Q: What is the target, and where does the binder sit on it?

A: It is a DUF4160 domain-containing protein from Enterobacterales. The binder, a two-helix minibinder of 68 residues, lies against a strand, a helix and nearby loops. All structures and binding outcomes here are inferred by computation, not observed.

Q: Here is the target sequence: MKICSVYGTDIVMFTRDEHCPPHVHANTNNCDLRIEFSFLHNDVRLLDATPVKNKPKIRDIQALCAEMKKEVNLTKVREAWVSVIGNVCLKNKYLFCFENELLLEPEYMDKKILNANYDSKQKVTILTIEGISETIEVEL

And here is the starting binder: MLELLKEALRAAQQYKAETVAVLEDMLDDDDASERDFLAIADAYNDHKRTMKRIIKRLERLIAEEEAQ

Folding the sequences together gives this model.
């Protein structure tokens, strides 16, 4: 499924055999780039480049990431990911809270996410967190 | 107190900008191994996230001080 394009390079979400974390693919110069997006924030990041010998310059990777960060593209890919994959890749992850911000940190553990769902109409991720009786809504 | 917070913010912004530039140059190294490239990409992502968090906290503290 095509999400967007930058200078003739398509950014696509694969619809089969995909796993966490949530990500898209861009193929350029015989190199597959995996770019991660999130259900907790609106940033994206490069996961890897395969093969590395064919990696594009950082400027081109940044252009792909900048296009993917646009609201219309994040909305499209989040809806598609939930529709195809069926989860948001947050169950059993831990949140790090800093100054009332929820941050997902792989090496910092504060509160465990027991369940997470994405509401595409409201563009919010709804979290159930261990030790907290109310659900938490993260606006995207 | 407010002037100290503003000085800290400028220093953090400069540190972020300088380190990001170095890591970007390292990511463009055509001779980097796969292991080195992935480690540099992780460091780049982690640095940007960490400095964004610190800068955001400094901005909030400055705003609170200015609201007094």
């Amino acid at each position: 499924m095509k999400i967007c394009s930058v200078y003739g390079t398509d950014i696509v979400m694969f619809t089969r055999d995909e796993h966490c974390p949530p990500h898209v693919h861009a193929n350029t110069n015989n190199c597959d780039l995996r770019i991660e997006f999130s259900f907790l924030h609106n940033d994206v990041r490069l996961l890897d480049a395969t093969p590395v010998k064919n990696k594009p310059k950082i400027r081109d990777i940044q252009a792909l990431c900048a296009e993917m960060k646009k609201e219309v593209n994040l909305t499209k890919v989040r809806e598609a990911w939930v529709s195809v994959i069926g989860n948001v890749c947050l169950k059993n992850k831990y949140l790090f809270c800093f100054e009332n911000e929820l941050l997902l940190e792989p090496e910092y553990m504060d509160k465990k996410i027991l369940n997470a769902n994405y509401d595409s109409k409201q563009k919010v991720t709804i979290l159930t967190i261990e030790g907290i009786s109310e659900t938490i809504e993260v606006e995207l | 107190m407010l002037e100290l917070l503003k000085e800290a913010l400028r220093a953090a912004q400069q540190y972020k900008a300088e380190t990001v530039a170095v890591l970007e140059d390292m990511l463009d190294d055509d001779d980097a191994s796969e292991r080195d490239f992935l480690a540099i990409a992780d460091a780049y992502n982690d640095h940007k996230r960490t400095m964004k968090r610190i800068i955001k906290r400094l901005e909030r503290l400055i705003a609170e001080e200015e609201a007094q």

Which residues form the site?

A: Mainly the target's strand from R45 to A49, loop residues V52, K55 and K57, and helix residues I58 and Q62. Each round makes a change to the template, meaning the best binder so far.

Q: Is binding better after L27V, or not?

A: It's predicted to be far worse. In the binder's first helix, L27 rests against target I58. With valine, no reliable bound arrangement emerges. Its shorter side chain may not reach I58, and it suits helices less well.

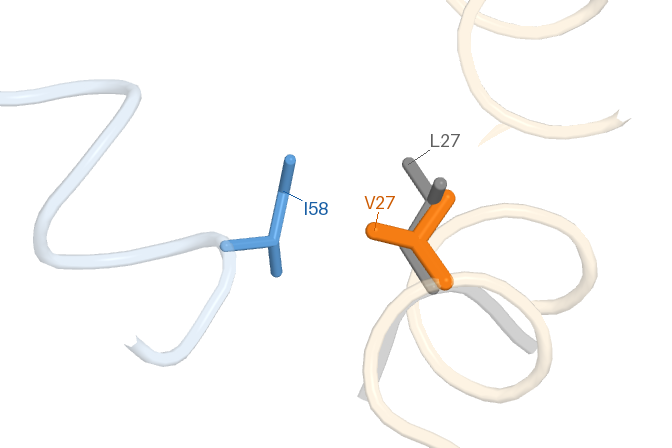
L27V beside target I58, with the old side chain gray, the new one orange and target residues blue. Throughout, dashed lines are the polar contacts of just the one model drawn; the description keeps to bonds found in a majority of the models.

Q: Does binding survive D28E intact?

A: No, it is expected to weaken. Binder D28 touches target K57 and I58 and hydrogen-bonds to the I58 backbone. Glutamate keeps the charge but leaves the binder's placement uncertain, suggesting that this bond needs aspartate's shorter reach.

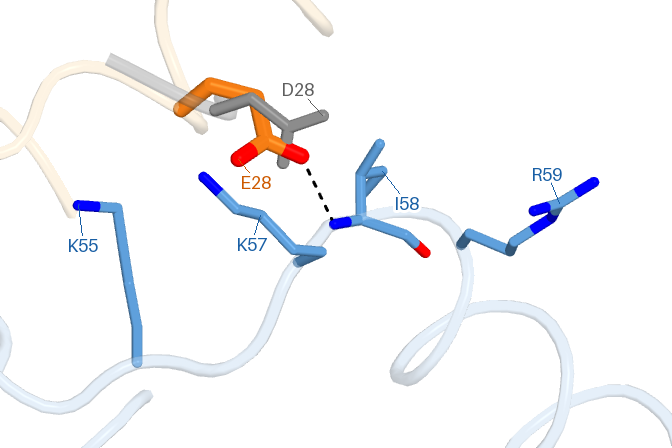
D28E with target K55, K57, I58 and R59.

Q: Does F37W compromise binding relative to the template?

A: No, it's a large predicted improvement. In the binder's second helix, F37 lies against target L46, A49, V52 and K55. Tryptophan keeps these and adds D48, while binder Y44 gains contact with target I58. The larger ring probably fills the space between strand and loop better. W37 enters the template.

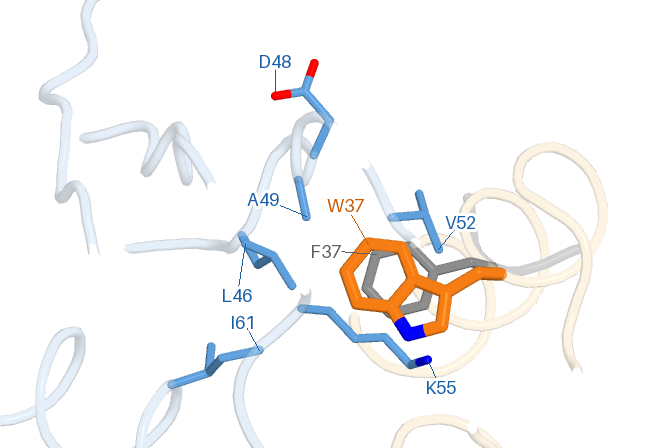
F37W with target L46, D48, A49, V52, K55 and I61.

Q: Is binding better after R49Q?

A: Not better; it's modelled as about unchanged. Binder R49 sits near target R45, also positive. Neutral glutamine touches target F98 instead, and binder D46 gains a salt bridge to R45. The improved charge pairing brings no clear benefit, so R49 stays.

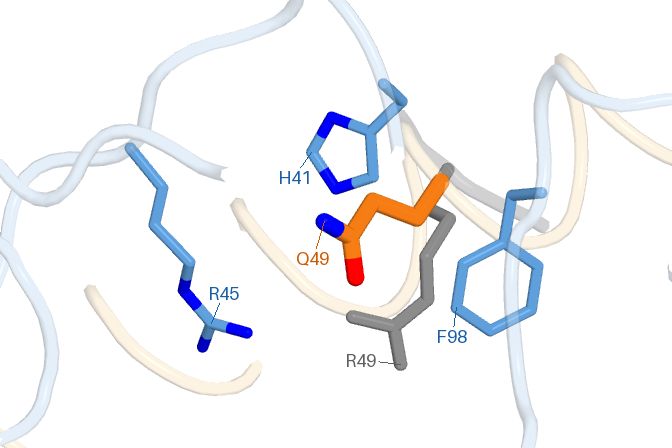
R49Q with target H41, R45 and F98.

Q: Does binding come through E24D intact?

A: No, predicted binding weakens sharply. Both acids, in the binder's first helix, touch target I58 and hydrogen-bond to target Q62. Aspartate is shorter, but the contacts don't explain the loss.

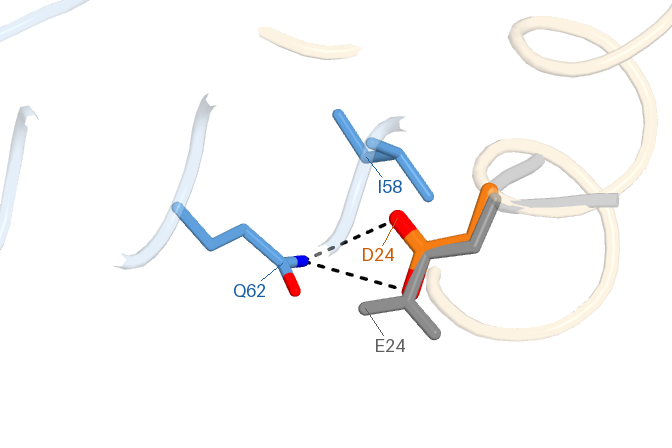
E24D with target I58 and Q62.

Q: Does L38F compromise binding?

A: Yes, it is predicted to. Binder L38 meets target D48, and phenylalanine reaches target V52 as well. Despite the added contact, a bulky nonpolar ring may be a poor neighbor for this acidic part of the strand.

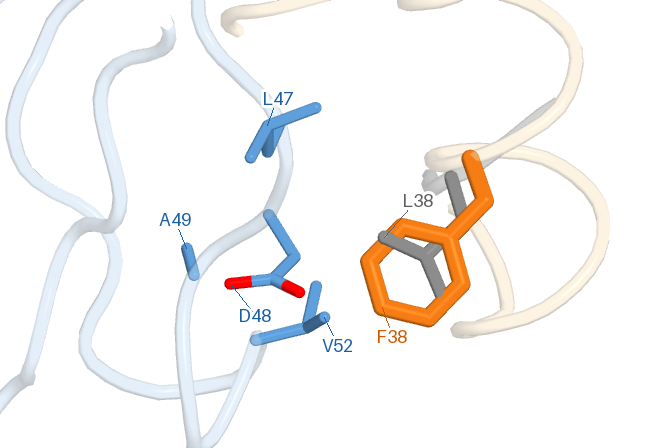
L38F with target L47, D48, A49 and V52.

Q: Is binding better with N45H, or not?

A: It's computed to be much the same. Histidine preserves binder N45's contact with target R45 and its hydrogen bond to the target L46 backbone, and also leans on L46. Binder D30 and D42 gain salt bridges to target K55 and R45 respectively, while W37 trades target D48 for I61. Either side chain seems able to satisfy the backbone, and N45 stays.

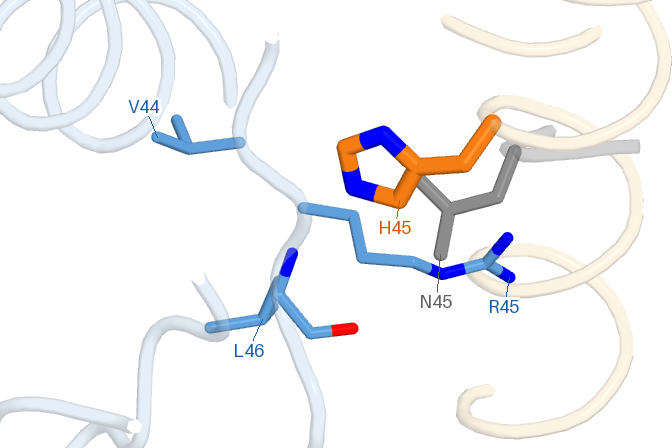
N45H with target V44, R45 and L46.

Q: Does binding survive R57E?

A: Yes, essentially intact in the prediction. Binder R57 forms a salt bridge with target E99, whereas glutamate finds no lasting partner. That bridge appears dispensable, though the template keeps R57.

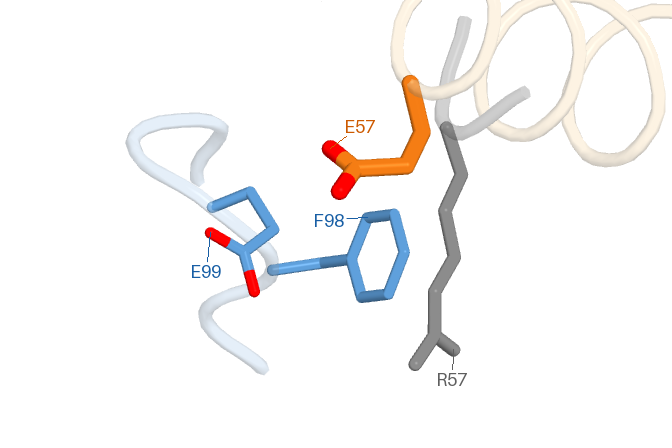
R57E with target F98 and E99.

Q: Does R53N compromise binding relative to the template?

A: No, it is expected to roughly match it. Binder R53 touches target F98 and L103 and pairs with E105. Asparagine retains only F98, so the other contacts probably add little. The template is unchanged.

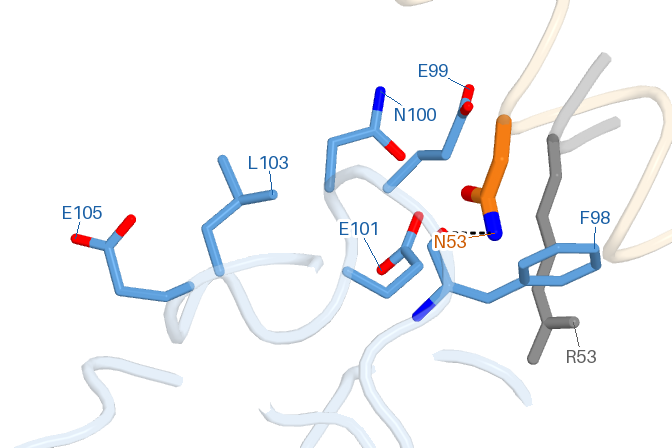
R53N with target F98, E99, N100, E101, L103 and E105.

Q: Is binding better after L27Q?

A: No, it's modelled as far worse. Leucine's contact with target I58 gives way to a binder that cannot be placed with confidence. Together with L27V, this suggests the position needs both leucine's reach and its nonpolar character.

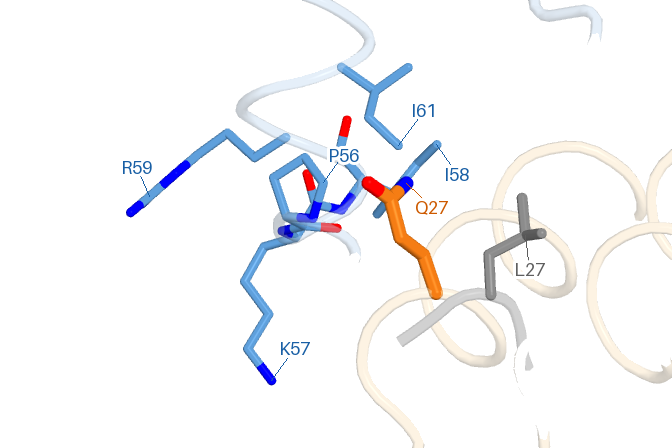
L27Q laid onto the earlier design's pose, with target P56, K57, I58, R59 and I61.

Q: Does binding stay intact with S33T?

A: Yes, it is predicted to hold about level. S33, in the binder's loop, only grazes target V52, and threonine makes no persistent contact. Little seems at stake here, and S33 stays.

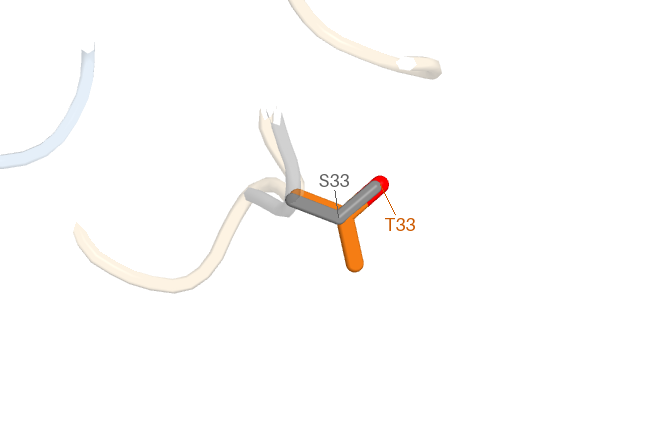
S33T, with no target residue close enough to be drawn.

Q: Does E34V compromise binding?

A: Yes, computed binding is weaker. Both glutamate and valine lie against target V52, so the contacts leave this unexplained. Valine may be less comfortable in the binder's second helix.

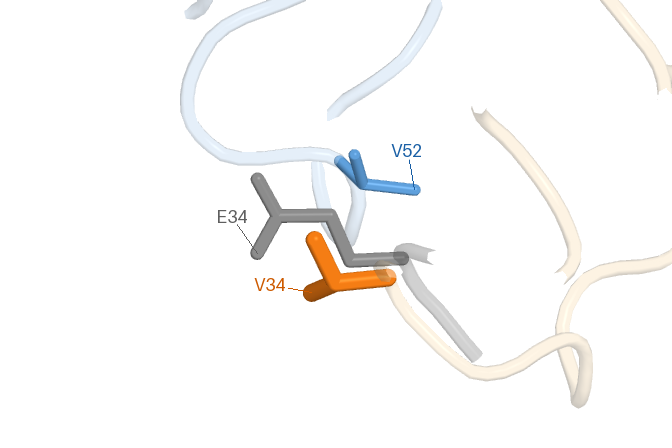
E34V with target V52.

Q: Is binding better after L38Q, or not?

A: Better, yes, by prediction. Leucine's contact with target D48 is replaced by a hydrogen bond from glutamine to the target L47 backbone. Given the loss with phenylalanine, this spot seems to favor a polar partner for the strand over nonpolar bulk. Q38 joins W37 in the template.

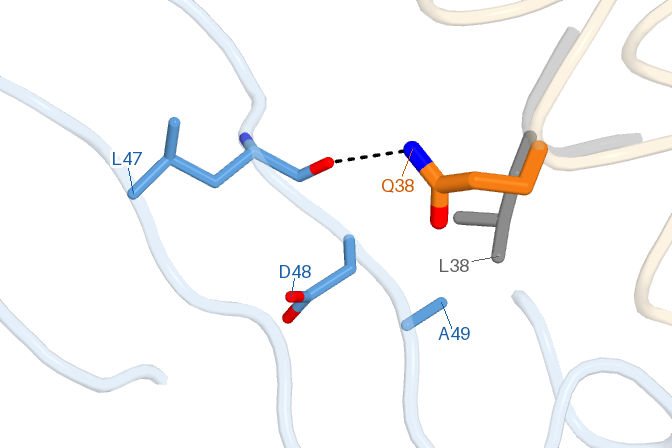
L38Q with target L47, D48 and A49.

Q: Does binding survive A41L intact?

A: Yes, and it is expected to improve. Binder A41, in the second helix, has no stable contact, while leucine reaches target L46. Binder W37 loses its contact with target D48, but the new hydrophobic pairing plausibly outweighs that. L41 is carried forward.

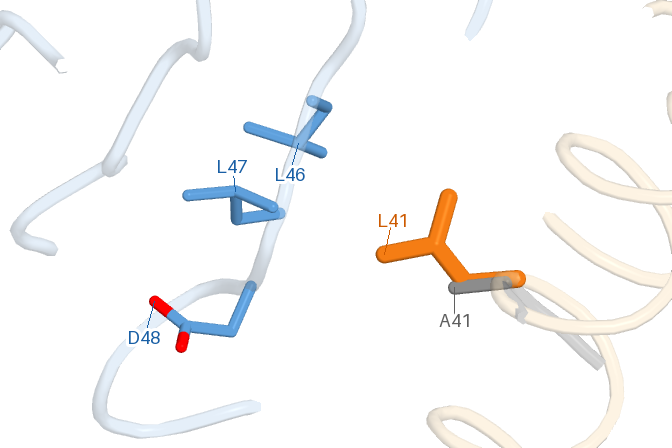
A41L with target L46, L47 and D48.

Q: Does R60Y compromise binding relative to that template?

A: No, the two are modelled as about equal. Binder R60 touches target L103, whereas tyrosine meets target F98, as binder R57 now does too. It looks like an even exchange, and R60 stays.

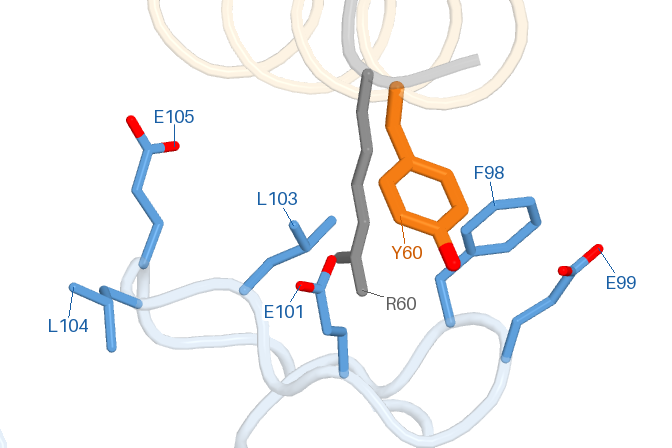
R60Y with target F98, E99, E101, L103, L104 and E105.

Q: Is binding better after D28W?

A: No, it's predicted to be far worse. Tryptophan touches target K55, I58 and I61, but gives up K57 and the bond to the I58 backbone, and the binder shifts. Binder E24 and D29 lose their hydrogen bonds to target Q62 and K55 respectively, and Y44 leaves I58. New contacts from binder R53 to target F96 and L104, and from R60 to target E105, evidently don't compensate. As with D28E, a larger residue seems to disturb a precise fit.

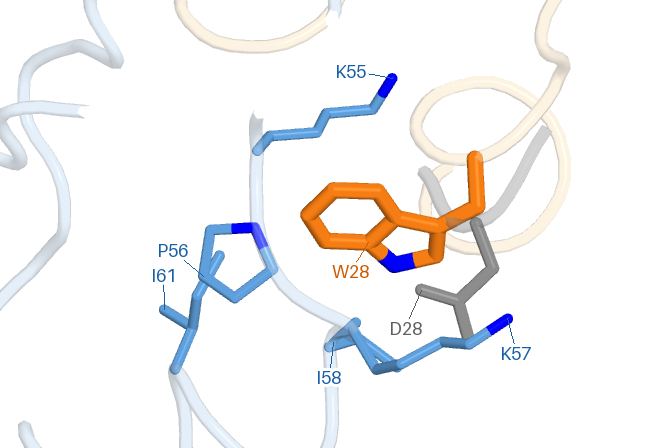
D28W with target K55, P56, K57, I58 and I61.

Q: Does binding survive E59Q intact?

A: Yes, predicted binding is about the same. Neither side chain holds a target contact. Binder R49, K52 and R53 gain contacts with target N100, E101 and E99 respectively, without clear benefit, so E59 stays.

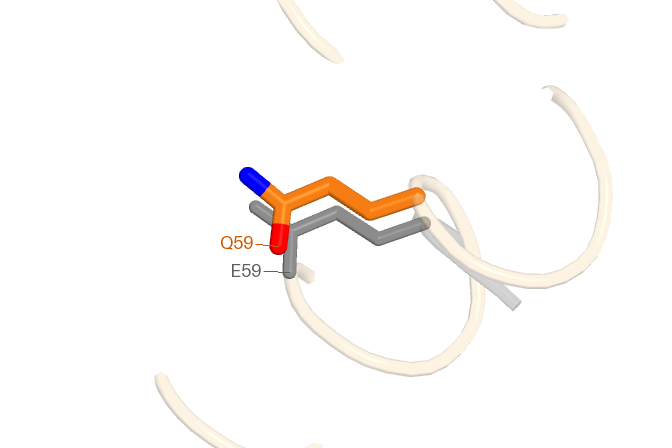
E59Q, with no target residue close enough to be drawn.

Q: Which design is best overall?

A: The one with F37W+L38Q+A41L. It is predicted to bind far better than the start, and its interface is modelled with confidence.

Its sequence is: MLELLKEALRAAQQYKAETVAVLEDMLDDDDASERDWQAILDAYNDHKRTMKRIIKRLERLIAEEEAQ

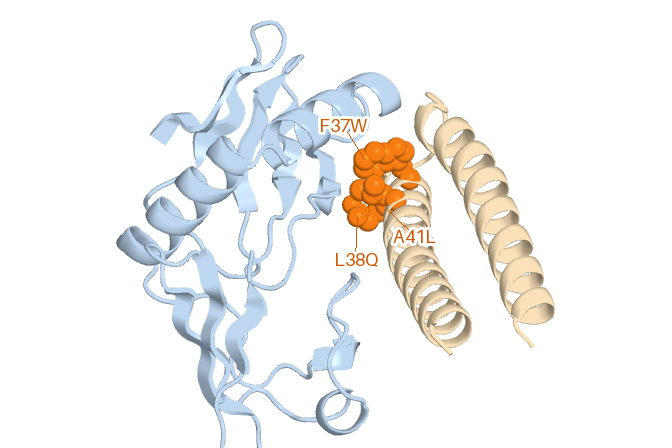
The whole final complex, target pale blue and binder pale orange, with the side chains of F37W+L38Q+A41L as orange spheres.

Q: What does this target want from a binder?

A: Along the target's strand and adjoining loop, the predictions favor a large aromatic at binder position 37, a hydrogen-bonding glutamine at 38, and leucine at 41 against target L46. Position 45 accepts asparagine or histidine, both bonding to the strand's backbone. Around target I58 and Q62, they favor keeping binder E24, L27 and D28, where even conservative changes are costly.

Binder positions 33, 49, 53, 57, 59 and 60 tolerate the changes tried, and extra salt bridges alone promise little. The predictions argue against shortening 24 or 27, making 27 polar, enlarging 28, and placing valine at 34 or phenylalanine at 38.